Scientist: The target is an ABM domain-containing protein: MKFVQIIDFETERLDEMEQLLEGARQRMEGQEGGPTHRILLKDRDTPGRYLAVIEFESFEEAMRNNERPETSQMAEQLGALCTRAPRFVNCDLVDSRELK

The starting nanobody, numbered sequentially along its chain, is: DVQLVESGGGLVQAGGSLRLSCAASGFTFSDAYMYWGRQAPGKGREWVSGIFRGGSDIAYASSVKGRFTISRDNAKNTLYLQMNNLKPEDTALYYCAKLTIYRSGNLIQTFDMYWGQGTQVTVSS

Predicted structure:
């Protein structure tokens, strides 16, 4: 069963966060494991608030990714760009469909 | 209680240098990711530089790379920022911060984040 982590965060420096995420994506390119899909959402009603929806092939793959030292380092750098501690919601993917 | 106390700010002319210090207490300093941030008047907070627990992994914002040097002394629970070749756009309240990741199993659950009150740096042209 696929695993999804939703990260609710606030930042005034989204451009710097995007640069960090792109660097991480490039380092993971061609490697097994790690995130398989990411959606970044901006809250239309709360300025500066975003939701990251990060998909993994399984809960085990998410845990393996979180064990990597470079994941901790990137999480700390991203956290330092937030104006408050992010909130995490950990989910099993129940259904995903193309509707059109 | 976590305390972060910055010092070393002041008025300096462009091209000058300052060294900021941050005395930390109330937590295991050697376990924390430490960073410097700054806030200029009317602007949001900007991350400046961060340093990992062992002191070997260091990152800088592009606007300060080559001019600023972050360091830490885990024996003295102190974080430093050496600022060289200062520019008027470096004028800001500089604050020290700590960030610790808390996990459940191996999954990140939350961050423990604290900021000091800051020290003012003013760079005159």
């Amino acid at each position: 069963m696929k695993f999804v982590q939703i990260i609710d965060f606030e930042t005034e420096r989204l451009d710097e966060m995007e640069q960090l995420l792109e660097g991480a994506r490039q380092r993971m390119e061609g490697q097994e494991g790690g995130p398989t899909h990411r959606i970044l959402l901006k809250d239309r009603d709360t300025p500066g608030r975003y939701l990251a929806v990060i998909e993994f092939e399984s809960f085990e793959e998410a845990m393996r990714n979180n064990e990597r030292p470079e994941t901790s380092q990137m999480a700390e750098q991203l956290g330092a760009l937030c104006t408050r501690a992010p909130r995490f919601v950990n989910c099993d993917l129940v259904d995903s469909r193309e509707l059109k | 209680d976590v305390q972060l106390v910055e010092s070393g700010g002041g008025l300096v002319q462009a091209g000058g240098s300052l060294r900021l210090s941050c005395a930390a207490s109330g937590f295991t300093f050697s376990d924390a990711y430490m960073y410097w941030g700054r806030q200029a008047p009317g602007k949001g907070r900007e991350w400046v530089s961060g340093i990992f627990r062992g002191g070997s992994d260091i990152a800088y914002a592009s606007s300060v790379k080559g001019r600023f040097t972050i360091s830490r002394d885990n024996a003295k629970n102190t974080l430093y920022l050496q600022m060289n070749n200062l520019k008027p756009e470096d004028t800001a309240l500089y604050y020290c911060a700590k960030l610790t990741i808390y996990r459940s199993g191996n999954l990140i659950q939350t961050f423990d984040m604290y900021w000091g009150q800051g020290t003012q740096v003013t760079v005159s042209s």

Colleague: All structures and binding outcomes here are computed, reflecting predicted interface quality with no experiment behind them.

Scientist: If we make I108P in the binder's CDR3, do we lose affinity?

Colleague: Yes, predicted affinity falls. Neither design docks convincingly, so contacts can't explain why. Proline restricts the backbone and removes a hydrogen-bond donor, which may not suit this loop. The starting design remains the parent.

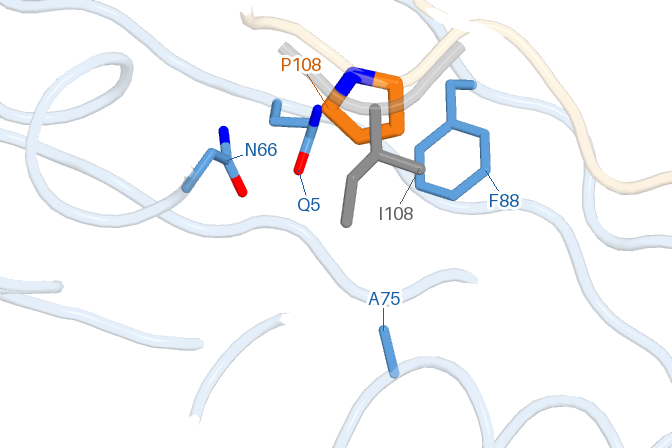
I108P near target Q5, N66, A75 and F88, with the old side chain gray, the new one orange and target residues blue. Only one of the repeated predictions is pictured each time, with dashes for its possible hydrogen bonds; a bond that most other predictions lack is treated as absent in the text.

Scientist: How does the candidate with N106V and Q109M, both in CDR3, fare against the parent?

Colleague: It is predicted to fare worse. Two polar amides become hydrophobic side chains, but the binder's placement stays uncertain, and neither change can be blamed individually.

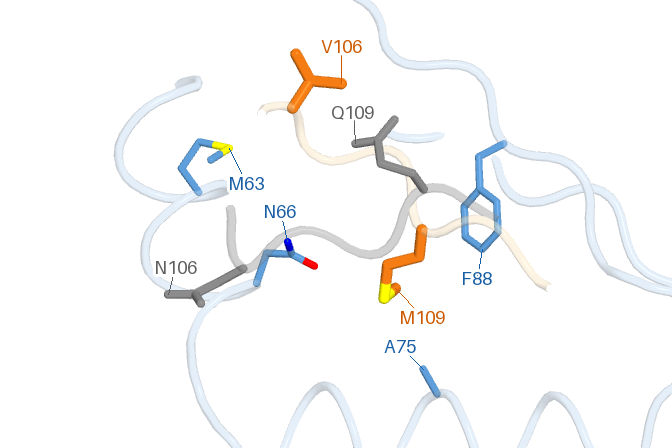
N106V and Q109M near target M63, N66, A75 and F88, with the old binder laid onto the new pose.

Scientist: What does N106F do to binding?

Colleague: It weakens predicted binding. Again there is no reliable pose to interpret, though a large ring may simply be too much for this position.

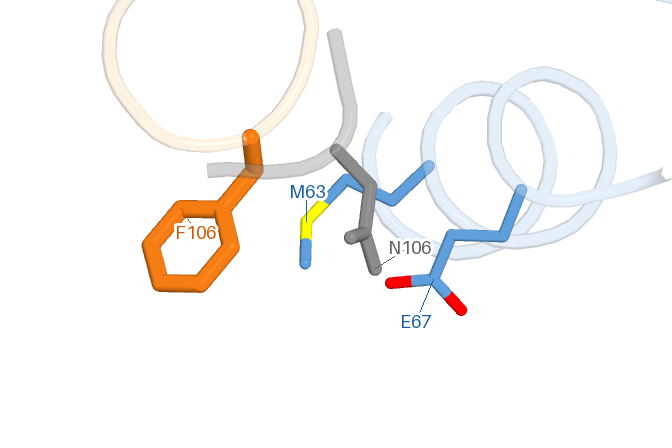
N106F beside target M63 and E67.

Scientist: I'm deciding whether to order N106G. Does it bind better or worse than the parent?

Colleague: Better; predicted binding improves. The binder now takes a defined pose, with G106 just brushing target M63, N66 and E67. With so little contact, glycine probably helps by making room or letting CDR3 turn more easily. This candidate becomes the parent.

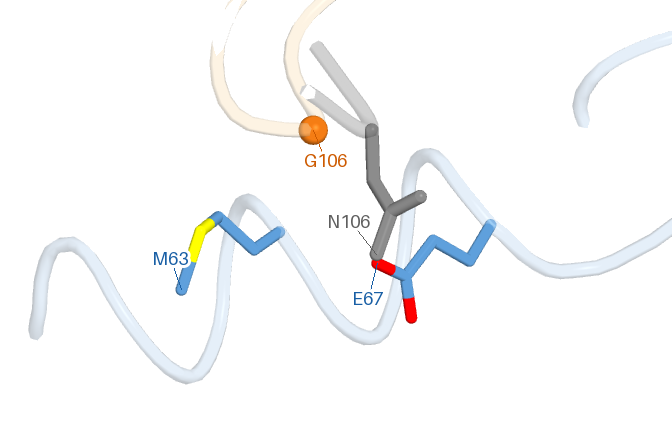
N106G beside target M63 and E67.

Scientist: Is G55T with S56D, in CDR2, an improvement or a regression?

Colleague: A large predicted improvement. Neither original residue contacts the target consistently, and nor does D56, but T55 hydrogen-bonds to Q73 on a target helix. That polar pairing may contribute, although the two changes can't be separated. Both carry forward.

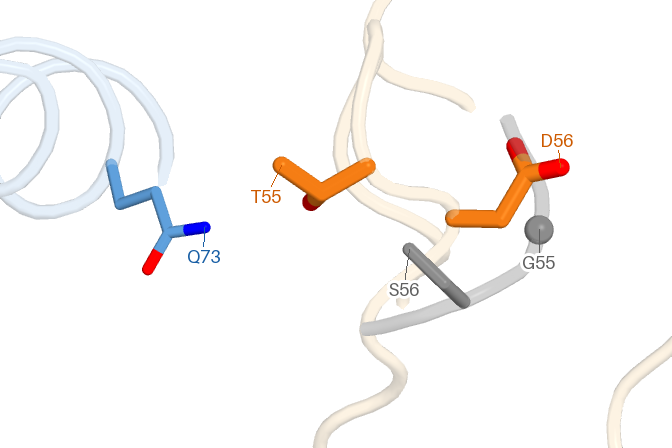
G55T and S56D near target Q73, with the old binder laid onto the new pose.

Scientist: Will F52Y in CDR2 and L107Y in CDR3 let the binder engage the target more strongly?

Colleague: No, less strongly, by prediction. Binder Y52 still lies against target Q73, E76 and Q77, adding a hydrogen bond to Q77. The parent's L107 nestles among target F3, F59, A62, M63, N66 and N90, whereas Y107 reaches only F3, F59 and N90. Binder R103 and I108 lose hydrogen bonds to target N66 while G106 gains one, and T55 loses its bond to Q73. Tyrosine may fit that largely hydrophobic pocket poorly, but either change could be responsible.

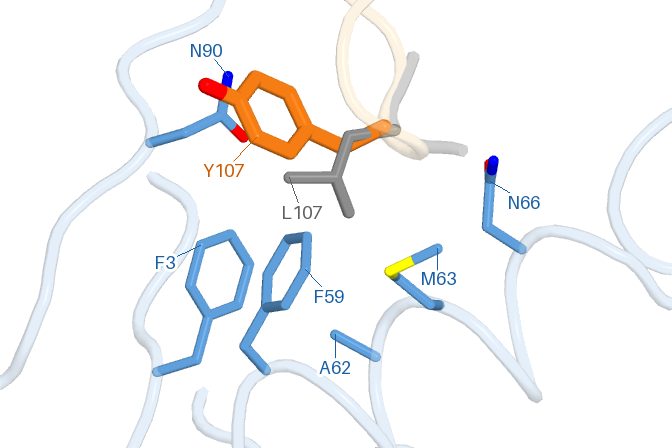
L107Y among target F3, F59, A62, M63, N66 and N90.

Scientist: If we make Y33D in CDR1 along with F52W, do we lose affinity?

Colleague: Yes, predicted affinity falls sharply. Binder Y33 rests against target E76, and aspartate puts a negative charge beside that glutamate. Binder W52 trades target Q77 for S72 and hydrogen-bonds to E76, while bonds elsewhere come and go. Charge repulsion is a plausible cause, though the bigger ring may share the blame.

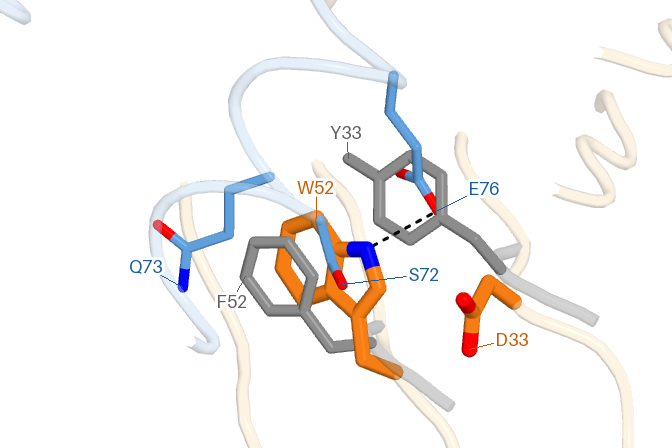
F52W and Y33D near target S72, Q73 and E76, with the old binder laid onto the new pose.

Scientist: Briefly, how does G106L compare with the parent?

Colleague: It fares worse in the prediction. Leucine leans on target M63 and E67, which glycine only grazes, but binder L107 loses target F3, W115 loses R84, and T55 loses its bond to Q73. Bulk here seems to unsettle other contacts, in keeping with the phenylalanine result. Glycine stays.

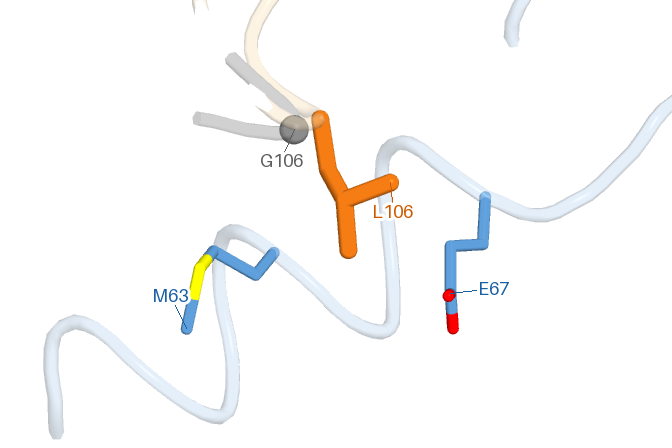
G106L beside target M63 and E67.

Scientist: What does R53A, in CDR2, do to binding?

Colleague: It strengthens predicted binding. Despite their opposite charges, the arginine hardly meets target E76. With alanine, the binder's backbone hydrogen-bonds to that glutamate, perhaps because a short side chain lets the loop settle against the helix. This candidate is the new parent.

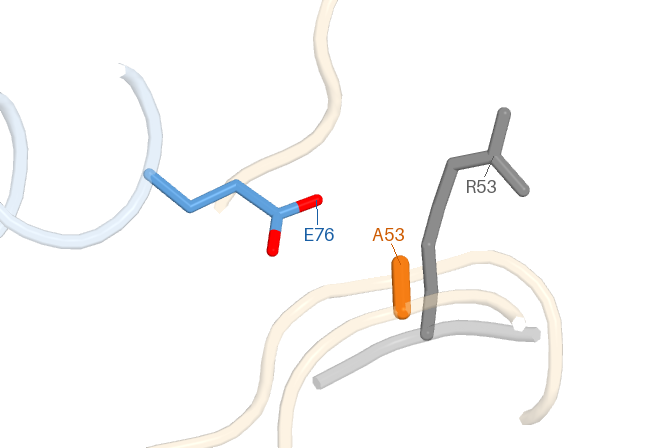
R53A beside target E76.

Scientist: Suppose I order F52R with the CDR3 change L99K. Does it bind better or worse?

Colleague: Far worse; predicted binding drops, and no dependable pose remains. In the parent, F52 covers target Q73, E76 and Q77, and L99 meets target E76 and G79. Positive charges might look attractive near E76, but this helix face seems to prefer nonpolar packing. The individual effects are unresolved.

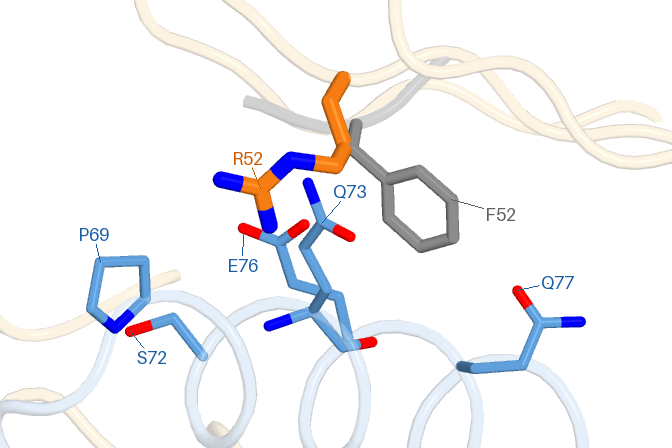
F52R near target P69, S72, Q73, E76 and Q77, with the variant laid onto the earlier design's pose.

Scientist: Is Y35L, in CDR1, an improvement or a regression?

Colleague: A large predicted regression. Tyrosine sits against target A80, while leucine contacts E76 and the pose shifts. Binder Y33 moves from target E76 to S72, and framework R45 and E46 lose contacts with target loop residues E12 and R13. The ring's reach to A80 may keep the whole binder aligned.

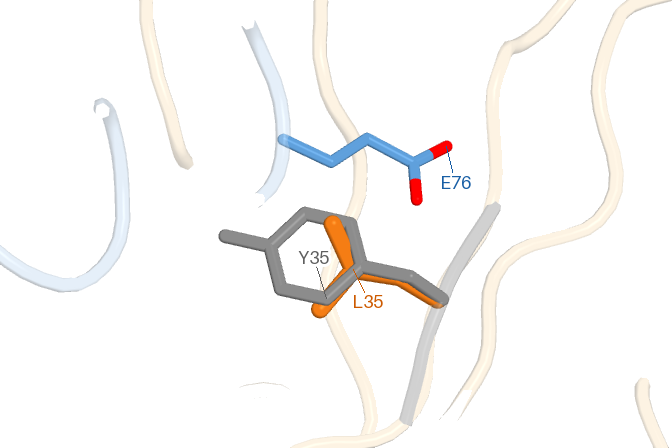
Y35L near target E76, with the old binder laid onto the new pose.

Scientist: Will I108Y and M113W, both in CDR3, make the binder engage more strongly?

Colleague: No, it is expected to engage far less strongly. The parent's I108 touches F88 on a target strand and bonds through its backbone to target N66, while M113 rests on target A85. The candidate can't be placed reliably. Larger rings could crowd these sites, but this pair doesn't show which matters.

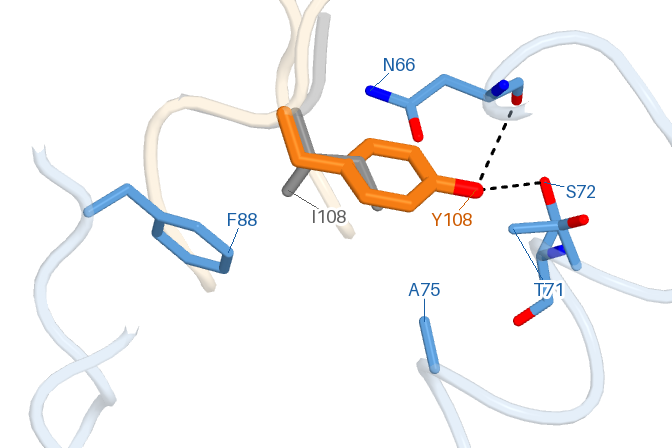
I108Y near target N66, T71, S72, A75 and F88.

Scientist: If we make Y35S and L107I, do we lose affinity?

Colleague: Yes, modelled affinity falls. Serine gives up target A80, although binder Y33 picks up that contact. Isoleucine keeps target F3, F59, A62 and M63 but misses N66 and N90. Both positions lose packing, so either could account for the decline.

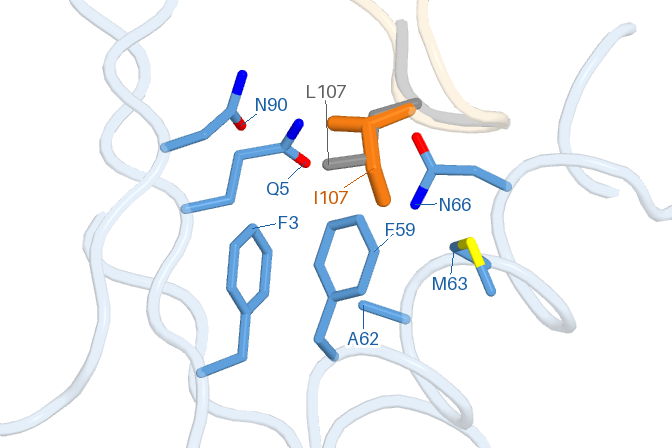
L107I among target F3, Q5, F59, A62, M63, N66 and N90.

Scientist: How does F52L alone fare against the parent?

Colleague: Far worse, by prediction. Leucine still touches target Q73 and E76 but loses Q77. The hydrogen bonds from binder A53 to E76 and D57 to Q73 also go, as does binder E46's contact with target R13. Being hydrophobic is apparently not enough; the broad ring may seat CDR2 on the helix.

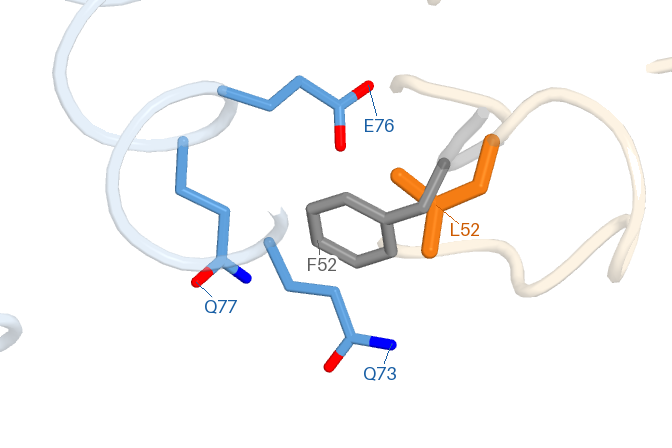
F52L beside target Q73, E76 and Q77.

Scientist: What does Y33R do to binding?

Colleague: It greatly weakens predicted binding. The parent's tyrosine lies against target E76 and hydrogen-bonds to Q77, whereas arginine leaves the docking uncertain. Both charges have now appeared here in much poorer candidates, suggesting that ring packing counts for more than complementing the glutamate's charge.

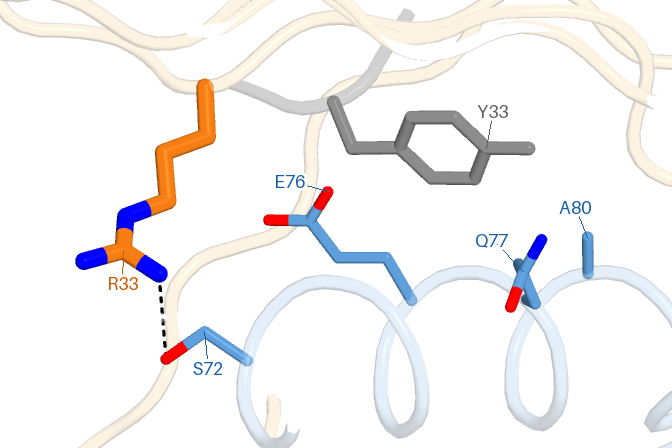
Y33R near target S72, E76, Q77 and A80.

Scientist: I'm considering ordering L107F. Does it bind better or worse than the parent?

Colleague: Worse; computed binding drops. Phenylalanine meets the same target residues as leucine, so the contacts don't explain it. With tyrosine and isoleucine also appearing in poorer candidates, the pocket may favor leucine's particular shape.

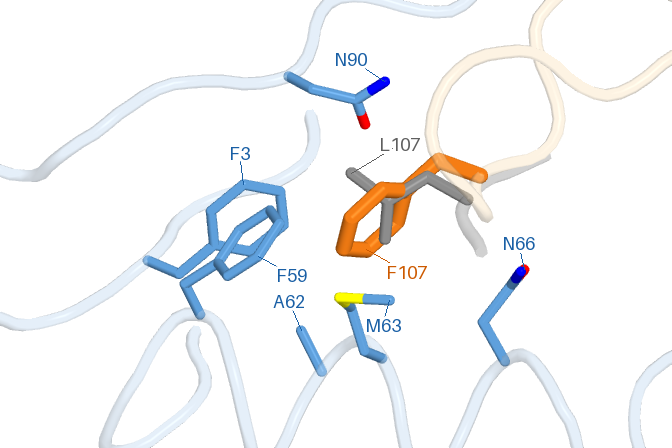
L107F among target F3, F59, A62, M63, N66 and N90.

Scientist: Is A53S with the CDR3 change F111I an improvement or a regression?

Colleague: Neither; it is predicted to perform on par. Serine keeps the backbone bond to target E76 and adds its own. Isoleucine retains target P86 and F88 but gives up A75 and G79, and binder F52 loses target Q77. Gains and losses may cancel, or both changes may matter little. The parent stays.

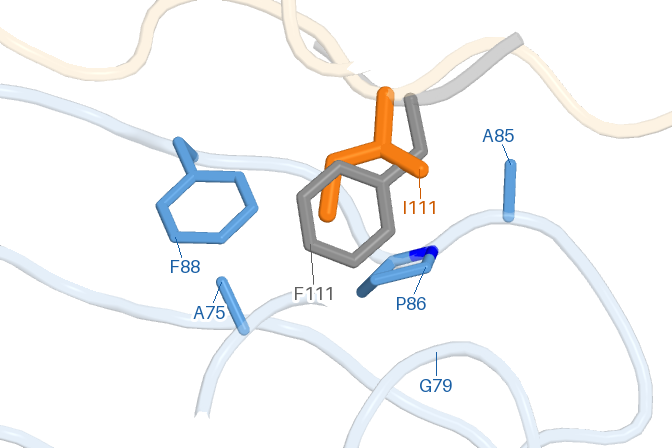
F111I near target A75, G79, A85, P86 and F88.

Scientist: Will Y35N with A53N let the binder engage more strongly?

Colleague: No, far less strongly in the prediction. Binder N35 contacts target E76 instead of A80, and N53 loses the backbone bond to E76. The pose shifts, and framework contacts with target E12 and R13 are lost. The resemblance to Y35L points toward the missing tyrosine, though A53N may contribute.

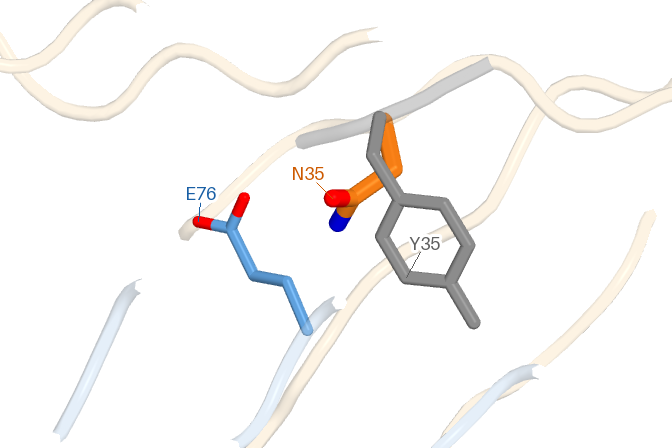
Y35N near target E76, with the old binder laid onto the new pose.

Scientist: If we make Y33F and I108Y, do we lose affinity?

Colleague: No, predicted affinity stays about level, and the parent is retained. Binder F33 keeps the packing against target E76 without the bond to Q77. Binder Y108 spreads across target N66, T71, A75 and F88 and hydrogen-bonds to the backbone of T71 and S72, while L107 loses N66. Tyrosine can evidently fit at 108, which casts suspicion on M113W in the earlier pair without proving it responsible.

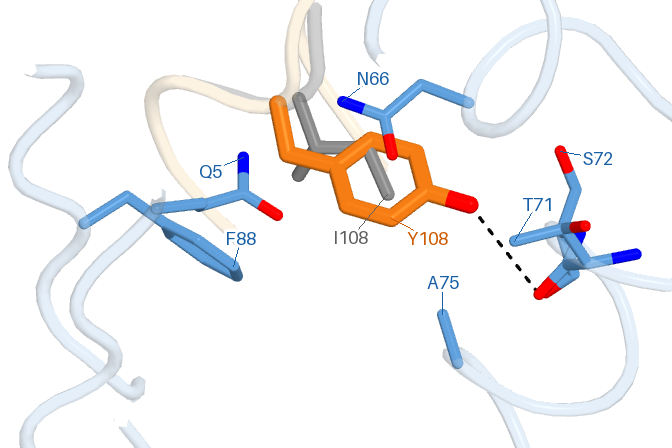
I108Y near target Q5, N66, T71, S72, A75 and F88.

Scientist: Which candidate is best overall?

Colleague: The one carrying R53A, G55T, S56D and N106G. It has a confidently modelled interface and is predicted to bind far better than the start.

Its sequence is: DVQLVESGGGLVQAGGSLRLSCAASGFTFSDAYMYWGRQAPGKGREWVSGIFAGTDDIAYASSVKGRFTISRDNAKNTLYLQMNNLKPEDTALYYCAKLTIYRSGGLIQTFDMYWGQGTQVTVSS

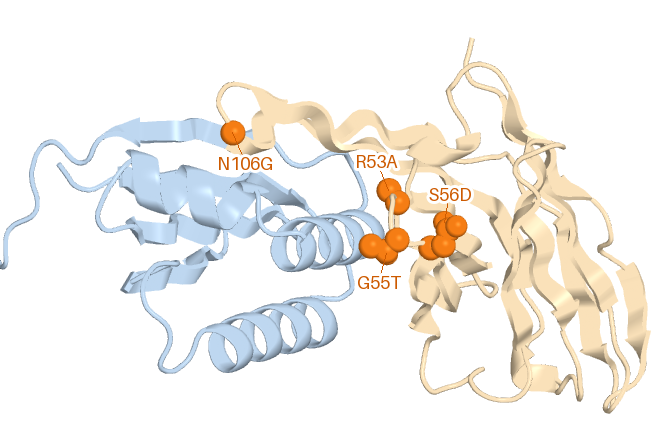
The whole final complex, with the target pale blue, the binder pale orange and side chains that differ from the start as orange spheres.

Scientist: So what does this target want from a binder?

Colleague: The predictions favor aromatic rings against the target helix from Q73 to A80: phenylalanine at binder position 52, tyrosine at 35, and tyrosine or possibly phenylalanine at 33, with L99 and I101 alongside. A small residue at 53 appears to let the backbone reach target E76. Binder T55 and D56 are favored as a pair, although in the final model it is D57 that bonds to target Q73.

In CDR3, they favor glycine at 106 and leucine at 107, the latter in the pocket around target F3, F59, A62 and M63. Binder positions 108 and 111 cover target F88 and seem to accept either isoleucine or an aromatic ring. Binder R103 hydrogen-bonds to target N66 and S72, and M113 and W115 meet the target loop from T83 to A85. Framework R45 and E46 contact target E12 and R13, while W47 lies against target Q77 and A80.

They argue against charges at binder position 33, losing the rings at 35 or 52, bulk at 106, aromatics at 107 and proline at 108. Lysine at 99 and tryptophan at 113 are also suspect, though each appears only alongside another change.